Substitutions in a minibinder directed at the methyltransferase Exig_2346

The target is Exig_2346, an uncharacterized methyltransferase from Exiguobacterium sibiricum, and the sequence used may represent one domain of it. The site combines an aromatic-rich helical stretch near the amino terminus, a second helix bearing several glutamates, and neighbouring loops.

The target sequence is: MTVRFMDVFTEWASTYDDTVTGHDPEYKEVFRRYEEILDTVATKAISPVVEFGAGTGNLTQRLLDRHQDVLAVEPSPEMREILIDKIPTLPVQDGHFLSFTADHAKSFVSTYAFHHLTDEEKGEAVDLMAQILPQDGKIVYADTMFVSEEARLQTIAEAKAQGFNGLAEDLEREFYPLIPVMEQIFASRGFDVTFTQYNHFVWLVEAEKMGE

The starting design, a 67-residue minibinder with four helices, is: QNFFFFFMNRKDLFAFFLYRLLRFLDERGASDERLREGARRFFEYFEQFRGGFTEEDYEEFVRDFLQ

The predicted pose of the binder on its target:
């Protein structure tokens, strides 16, 4: 067997059941309705699909269960190996939002990943996707975002008050955008965009490329 | 970096670091018994964290395990 450690990996990875770990009080609300969020993104995708930040394939599996044609774009060699072991026929590319190759895509999807890009970088990513998408092509993603700077500051203060210091530090460090900024990014690039809130943190974004 | 330490659920976060650990040990010729010991001890270590598990926490585990 060429990957002996994968037997040990599979055994112990399955031991960490979501039901045992799903009660993390710090991130409980961030992941509230997580399954529903993934299912909704997968339902709204249109093949061929490019998925950014596929991770261990939670969204990927839902796309495949719906018979979508998926290219997984994943910068982590560890995650790519997990994906390939889990789904041997899945096309997986080493890349990310700002560095990928796709000849055709009718939709781009991502969950819990876009906040790593600054607002300027998010705009660049949307430019790249728009160049590939046909008329009526889509970008569908879910991530933490805020209706206003006041809401962001209040949410950070609430996390600190609850003793959720890891969450508070994360919210301060990462580039979680303001919804008006994201609306401007999509609208200025020819997309019709809608925002649907799923929990206190996470919104689902559906952007459709409009004709000229 | 556009990676997975951010909002991976705990299952994915555990899987990411467990994979890294086992690959690291396997590349250095660890026996099956040593791999299983590494996995068990890492699971117990990871369970001590309520959230915010970091690469620094992982590196500390590896240093202690290799002693």
């Amino acid at each position: 067997m060429t990957v002996r450690f994968m037997d040990v990996f599979t055994e112990w990875a399955s031991t960490y059941d979501d039901t045992v770990t799903g009660h993390d009080p710090e991130y409980k609300e961030v992941f509230r309705r997580y399954e529903e969020i993934l299912d909704t993104v997968a339902t709204k995708a249109i093949s061929p699909v490019v998925e950014f930040g596929a991770g261990t394939g939670n969204l990927t599996q839902r796309l495949l269960d719906r018979h979508q044609d998926v290219l997984a774009v994943e910068p982590s060699p560890e995650m790519r190996e997990i994906l390939i072991d889990k789904i041997p026929t899945l096309p997986v590319q080493d890349g990310h939002f700002l560095s990928f190759t796709a000849d055709h895509a009718k939709s781009f999807v991502s969950t819990y990943a876009f906040h790593h890009l600054t607002d300027e970088e998010k705009g660049e990513a949307v430019d790249l996707m728009a160049q590939i998408l046909p008329q009526d092509g889509k970008i569908v993603y879910a991530d933490t975002m805020f209706v206003s700077e006041e809401a962001r500051l209040q949410t950070i203060a609430e996390a600190k008050a609850q003793g959720f210091n890891g969450l508070a530090e994360d919210l301060e460090r990462e580039f979680y955008p303001l919804i008006p900024v994201m609306e401007q990014i999509f609208a200025s690039r020819g997309f019709d965009v809608t925002f649907t809130q799923y929990n206190h943190f996470v919104w689902l974004v559906e952007a459709e490329k409009m004709g000229e | 970096q556009n990676f997975f330490f951010f909002f991976m659920n705990r299952k994915d976060l555990f899987a990411f670091f467990l994979y890294r650990l086992l690959r690291f040990l396997d590349e250095r010729g660890a026996s099956d018994e040593r791999l299983r010991e590494g996995a068990r001890r890492f699971f117990e270590y990871f369970e001590q964290f309520r959230g915010g598990f970091t690469e620094e926490d992982y590196e500390e585990f590896v240093r202690d395990f290799l002693q």

All structures and binding outcomes described here come from computation rather than measurement. In each round, a script makes one or more substitutions in the incumbent, the best design so far.

Round 1 makes F4S+D26L+R40V. Binder Phe4 rests on target Pro75, while binder Asp26 and Arg40 lie against target Phe5 and Trp12, respectively. Introduced into the binder, the set gives a predicted affinity that is severely compromised, and the starting design stays. No reliable bound arrangement emerges, so the contacts cannot show which substitution is responsible.

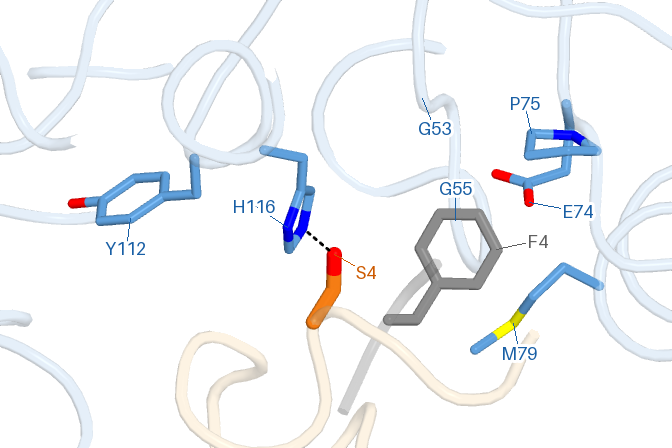
F4S is shown with target Pro75, Met79 and His116, with the old side chain gray, the new one orange and target residues blue. Only one of the repeated predictions is pictured each time, with dashes for its possible hydrogen bonds; the text follows the consensus of the predictions, so the two can differ.

Round 2 tries F6R in the first helix, where binder Phe6 leans on target His116. Modelled binding rises, and the variant becomes the incumbent. Binder Arg6 hydrogen bonds with target His116, using backbone atoms on both sides, and forms a salt bridge with target Glu121. A long cationic side chain probably suits this polar patch better than a phenyl ring.

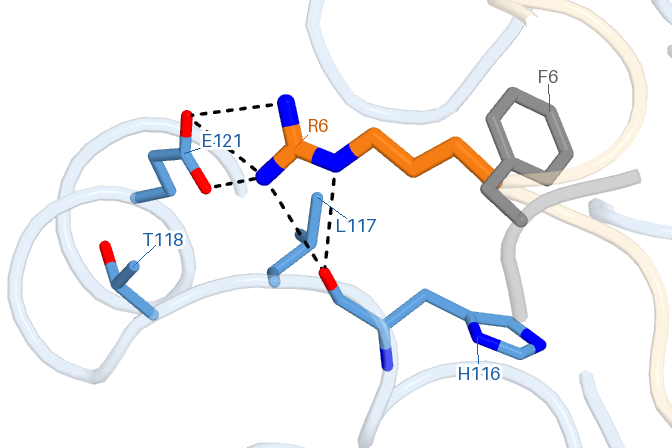
F6R is shown with target His116, Leu117, Thr118 and Glu121, with the old binder laid onto the new pose.

Round 3 makes N9S+K11R+G52P. Binder Asn9 hydrogen bonds to the backbone of target Tyr112, binder Lys11 touches target Tyr16 and Phe31 and pairs with Asp17, and binder Gly52 has no lasting contact. Carrying these substitutions, the binder is expected to attach more firmly, and all three are kept. Binder Arg11 retains the lysine's partners and adds target Val20, Thr21 and a hydrogen bond to Tyr34, whereas the new serine and proline only graze the target. The broad guanidinium group is a plausible source of the gain, although its effect is not isolated.

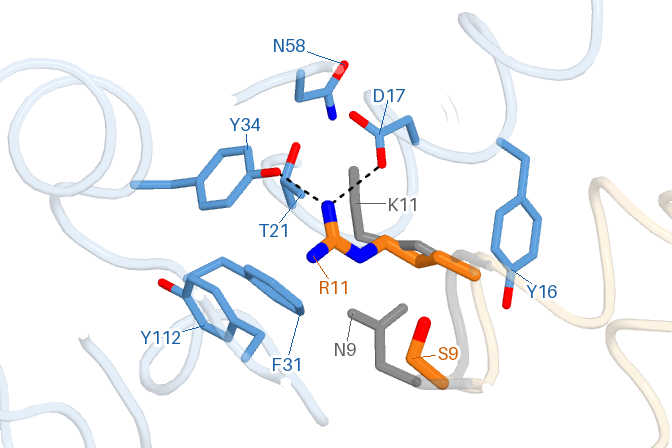
K11R and N9S are shown with target Tyr16, Asp17, Thr21, Phe31, Tyr34 and Tyr112.

Round 4 makes R10S in the second helix, where binder Arg10 only brushes target Tyr16. In the prediction, the variant underperforms the incumbent by a wide margin and is discarded. Serine makes the same faint contact, so the position's own contacts do not explain the loss. The effect may be indirect, since binder Arg11 leaves target Val20 and binder Arg23 loses its salt bridge to target Glu78.

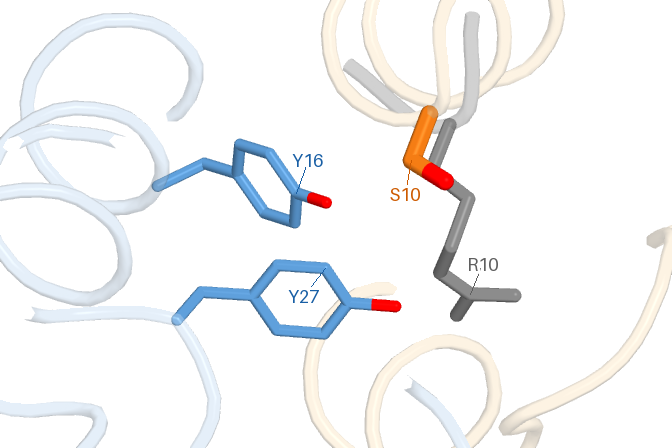
R10S is shown with target Tyr16 and Tyr27.

Round 5 makes A15V, also in the second helix, where binder Ala15 sits against target Phe9 and Met79. The computed effect on binding is strongly unfavorable, and alanine stays. Valine additionally reaches target Ala13 and Thr56, but binder Arg11 gives up target Val20, Phe31 and Tyr34 for a hydrogen bond to Thr56. The branched side chain seems to disturb a close fit one helical turn from that arginine.

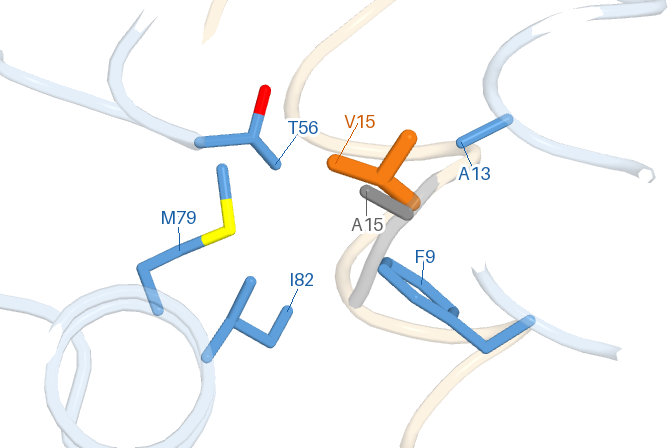
A15V is shown with target Phe9, Ala13, Thr56 and Met79.

Round 6 makes F16Y at the next position, where binder Phe16 lies against target Glu78. As a result, predicted affinity is gained, and the tyrosine is carried forward. It touches the same glutamate, while binder Arg20 exchanges its salt bridge with that residue for simple packing. A hydroxylated ring may be more comfortable beside an acidic surface, but the contacts offer no clear explanation.

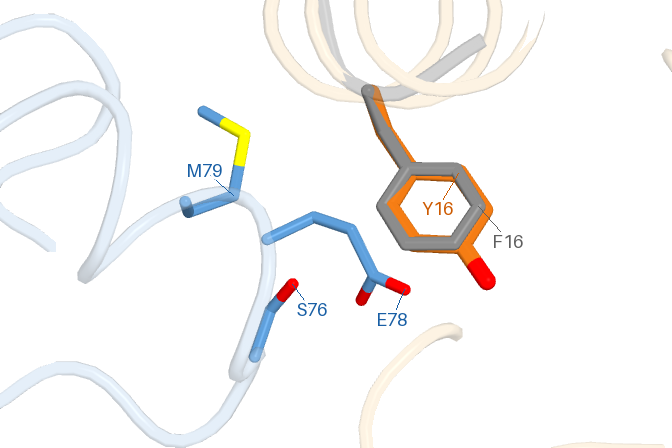
F16Y is shown with target Ser76, Glu78 and Met79.

Round 7 makes M8Q in the loop between the first two helices, where binder Met8 touches target Met79. Introduced into the binder, it gives a modelled affinity that is badly compromised, and it is dropped. Glutamine finds no stable partner, the binder shifts, and its Phe4 leaves target Pro75, Ser76 and Pro77. The nonpolar contact between the methionines probably helps seat this end of the binder.

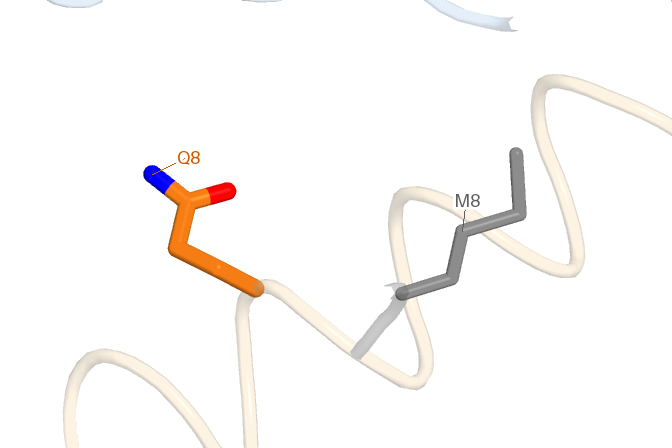
M8Q is shown with the old binder laid onto the new pose and no target residue near enough to draw.

Round 8 tries F4H+F43L+Y58F. Binder Phe4 covers target Pro75 through Pro77, binder Phe43 in the third helix meets target Trp12 and Tyr16, and binder Tyr58 lies outside the interface. Predicted binding drops sharply, and the incumbent stands. Histidine loses the proline patch, leucine keeps both aromatic partners, and binder Arg11 loses target Val20, Phe31 and Tyr34. A smaller, more polar ring may cover prolines poorly, though the other substitutions could contribute.

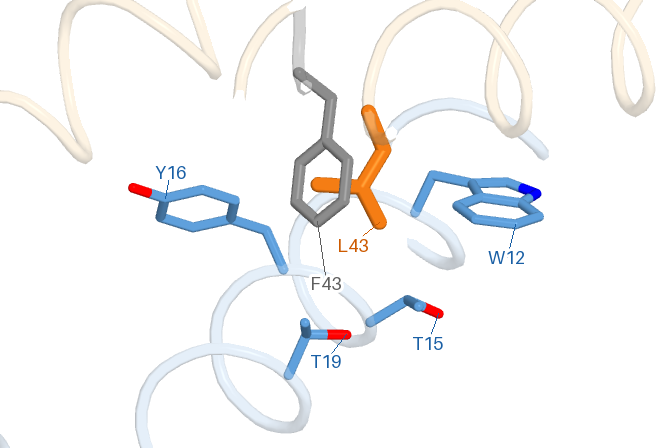
F43L is shown with target Trp12, Thr15, Tyr16 and Thr19.

Round 9 makes R50P in a loop where binder Arg50 skims target Glu26 and Gly166. Carrying it, the binder is expected to attach with about equal firmness, so the incumbent is retained. Proline keeps only a glancing contact with target Gly166, suggesting that the arginine contributes little.

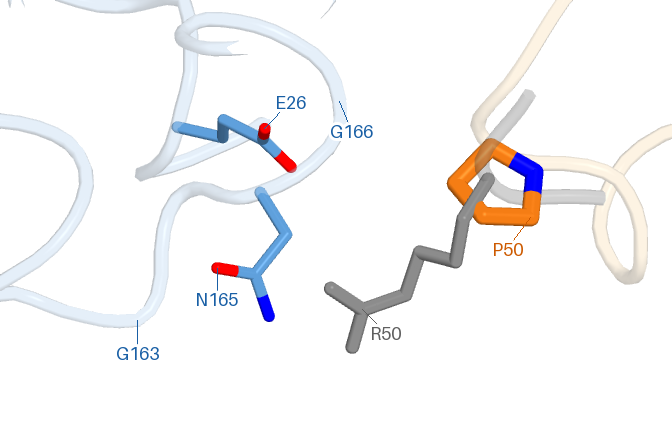
R50P is shown with target Glu26, Asn165 and Gly166.

Round 10 makes R10V+D12S+Y19M+R40M. Binder Tyr19 nestles among target Phe5, Met6, Phe9, Glu78, Glu81 and Ile82, hydrogen bonding to Glu81. Binder Arg10 brushes target Tyr16, and binder Asp12 and Arg40 touch target Met79 and Trp12, respectively. The set greatly underperforms the incumbent in the model and is rejected. Binder Ser12 and Met40 keep their partners, but Val10 makes no lasting contact and Met19 loses target Glu81 and Ile82. Methionine may fill this pocket less fully than a ring, although replacing binder Arg10 is already costly in round 4.

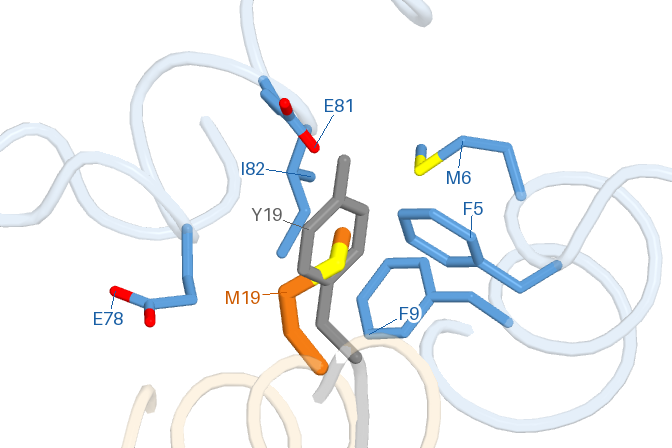
Y19M is shown with target Phe5, Met6, Phe9, Glu78, Glu81 and Ile82.

Round 11 makes F3Y+Y19R+R40V+R50M. Binder Phe3 grazes target His96, binder Tyr19 fills the pocket just described, binder Arg40 rests on target Trp12, and binder Arg50 skims target Glu26 and Gly166. The predicted effect is strongly unfavorable, and nothing is kept. The binder adopts a different pose, with Tyr3 against target Tyr27, Val30, Tyr112 and His115, Met50 on target Tyr16, and Val40 out of contact. Binder Arg19 pairs with target Glu81 and Asp85 but abandons Phe5, Met6 and Phe9. The salt bridges apparently fail to replace the nonpolar packing, though four simultaneous changes leave the cause uncertain.

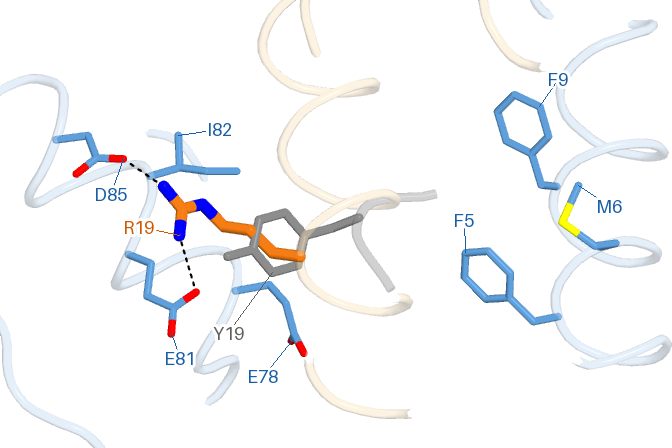
Y19R is shown with target Phe5, Phe9, Glu78, Glu81 and Asp85.

Round 12 makes F24L+F43L+D57E. Of these binder residues, only Phe43 steadily engages the target, at Trp12 and Tyr16. As a result of the set, much predicted affinity is lost, and the incumbent remains. Binder Leu43 again keeps both partners, while binder Arg11 leaves target Val20 and binder Ala15 leaves target Met79. Both sets containing F43L fare poorly, hinting that a ring matters there, but F24L might also disturb the binder's own fold.

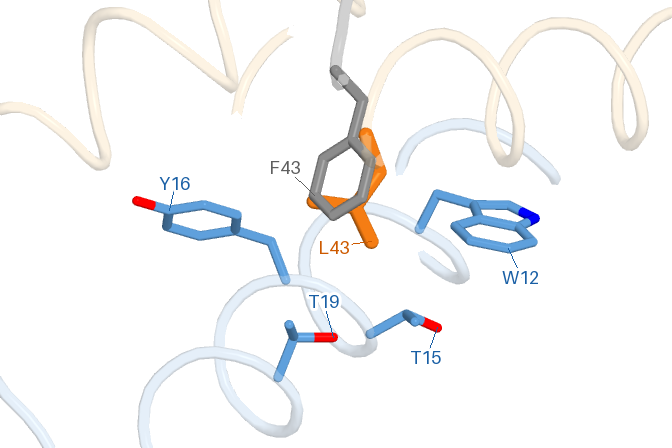
F43L is shown beside target Trp12, Thr15, Tyr16 and Thr19.

Round 13 makes F7L+A15M+L18F. Binder Phe7 touches target Pro75, His96 and Leu117, binder Ala15 touches target Phe9 and Met79, and binder Leu18 touches target Phe9 and Trp12. Introduced together, the substitutions leave computed affinity heavily compromised and are discarded. Binder Phe18 keeps its partners, but Leu7 merely grazes target His116, and Met15 trades target Met79 for Ala13, Tyr16 and Thr56. Binder Arg11 again turns toward target Thr56. Lost loop packing and crowding at position 15 are both plausible causes.

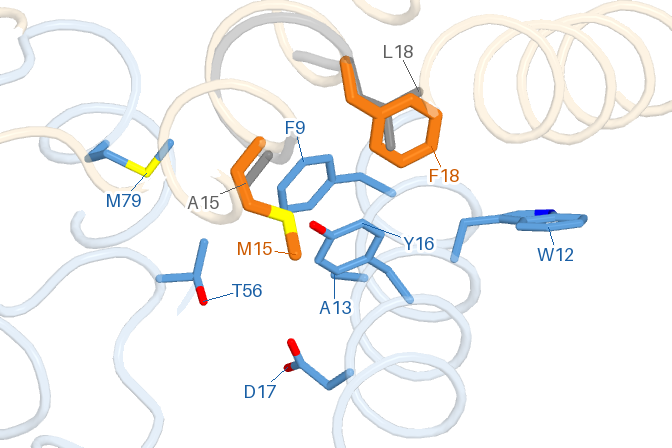
A15M and L18F are shown with target Phe9, Trp12, Ala13, Tyr16 and Thr56.

Round 14 tries A15F+L22F+F46V. Binder Ala15 sits against target Phe9 and Met79, binder Leu22 against target Phe5, Val8 and Phe9, and binder Phe46 against target Tyr16. Modelled binding drops, though less steeply than in round 13, and the incumbent holds. Binder Phe22 keeps its partners, Val46 loses contact, and Phe15 meets the same residues as the methionine did. Every larger residue tried at position 15 accompanies a similar diversion of binder Arg11, which suggests a shared cause, although the penalty does not simply track size.

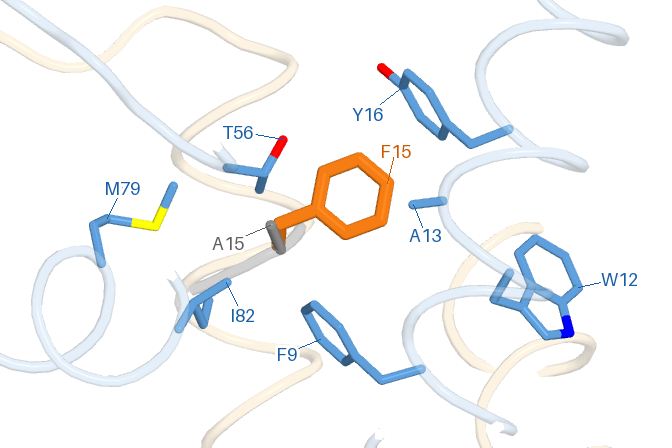
A15F is shown with target Phe9, Ala13, Tyr16, Thr56 and Met79.

Round 15 makes Y19F+D32E+R50P+E60R. Binder Tyr19 occupies its pocket and hydrogen bonds to target Glu81, binder Arg50 skims target Glu26 and Gly166, and binder Asp32 and Glu60 have no lasting contacts. Carrying the set, the binder is predicted to attach more firmly, and it becomes the incumbent. Binder Phe19 keeps all the tyrosine's packing without the hydrogen bond, and Glu32 reaches target Val3. Binder Pro50 grazes target Gly166, and Arg60 stays clear of the target. The hydroxyl appears dispensable and R50P is about neutral alone, but no single substitution can be credited.

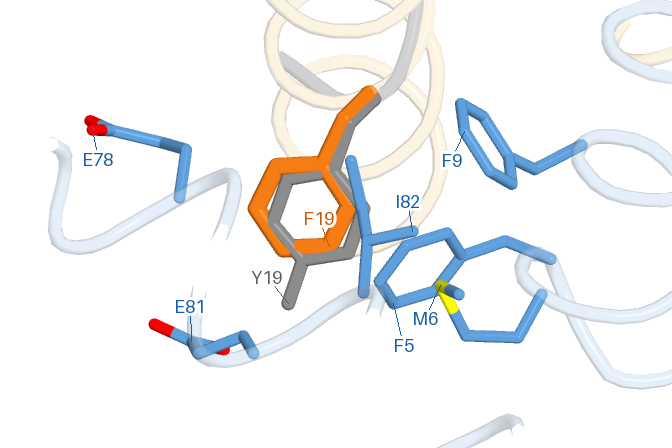
Y19F is shown with target Phe5, Met6, Phe9, Glu78, Glu81 and Ile82.

This design is the best overall, with a confidently modelled interface and predicted binding far better than at the start. It carries F6R+N9S+K11R+F16Y+Y19F+D32E+R50P+G52P+E60R, and its sequence is: QNFFFRFMSRRDLFAYFLFRLLRFLDERGASEERLREGARRFFEYFEQFPGPFTEEDYERFVRDFLQ

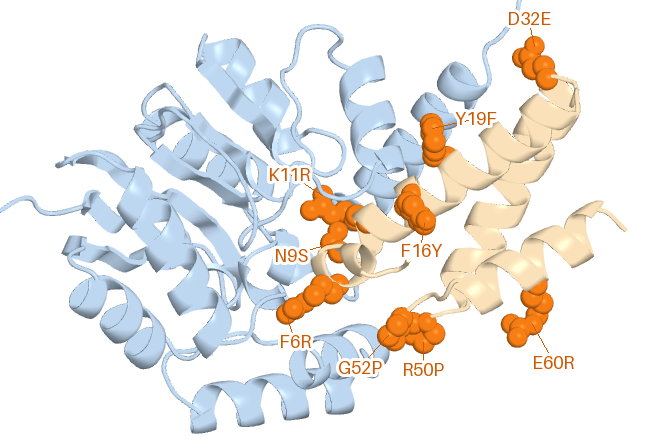
The final complex is shown with the target pale blue, the binder pale orange and the side chains that differ from the start as orange spheres.

The predictions favor a binder whose second and third helices present a nonpolar face to target Phe5, Val8, Phe9, Trp12 and Tyr16. On the binder, that means a small alanine at 15, leucines at 18 and 22, an aromatic ring at 19, and probably phenylalanines at 43 and 46. Binder Phe4, Phe7 and Met8 extend this packing to the target surface around Pro75 and Met79. Among these positions, only 8 and 15 are tested singly.

Around that face, the predictions favor binder Arg6 beside target His116 and Glu121, binder Arg11 reaching target Asp17, Val20, Phe31 and Tyr34, binder Tyr16 beside target Glu78, and retention of binder Arg10. They disfavor added bulk at binder position 15, a polar replacement at 8 and, less certainly, loss of the interface's large aromatic rings. New contacts are a poor trade in these models when they accompany a displaced binder Arg11 or lost nonpolar packing.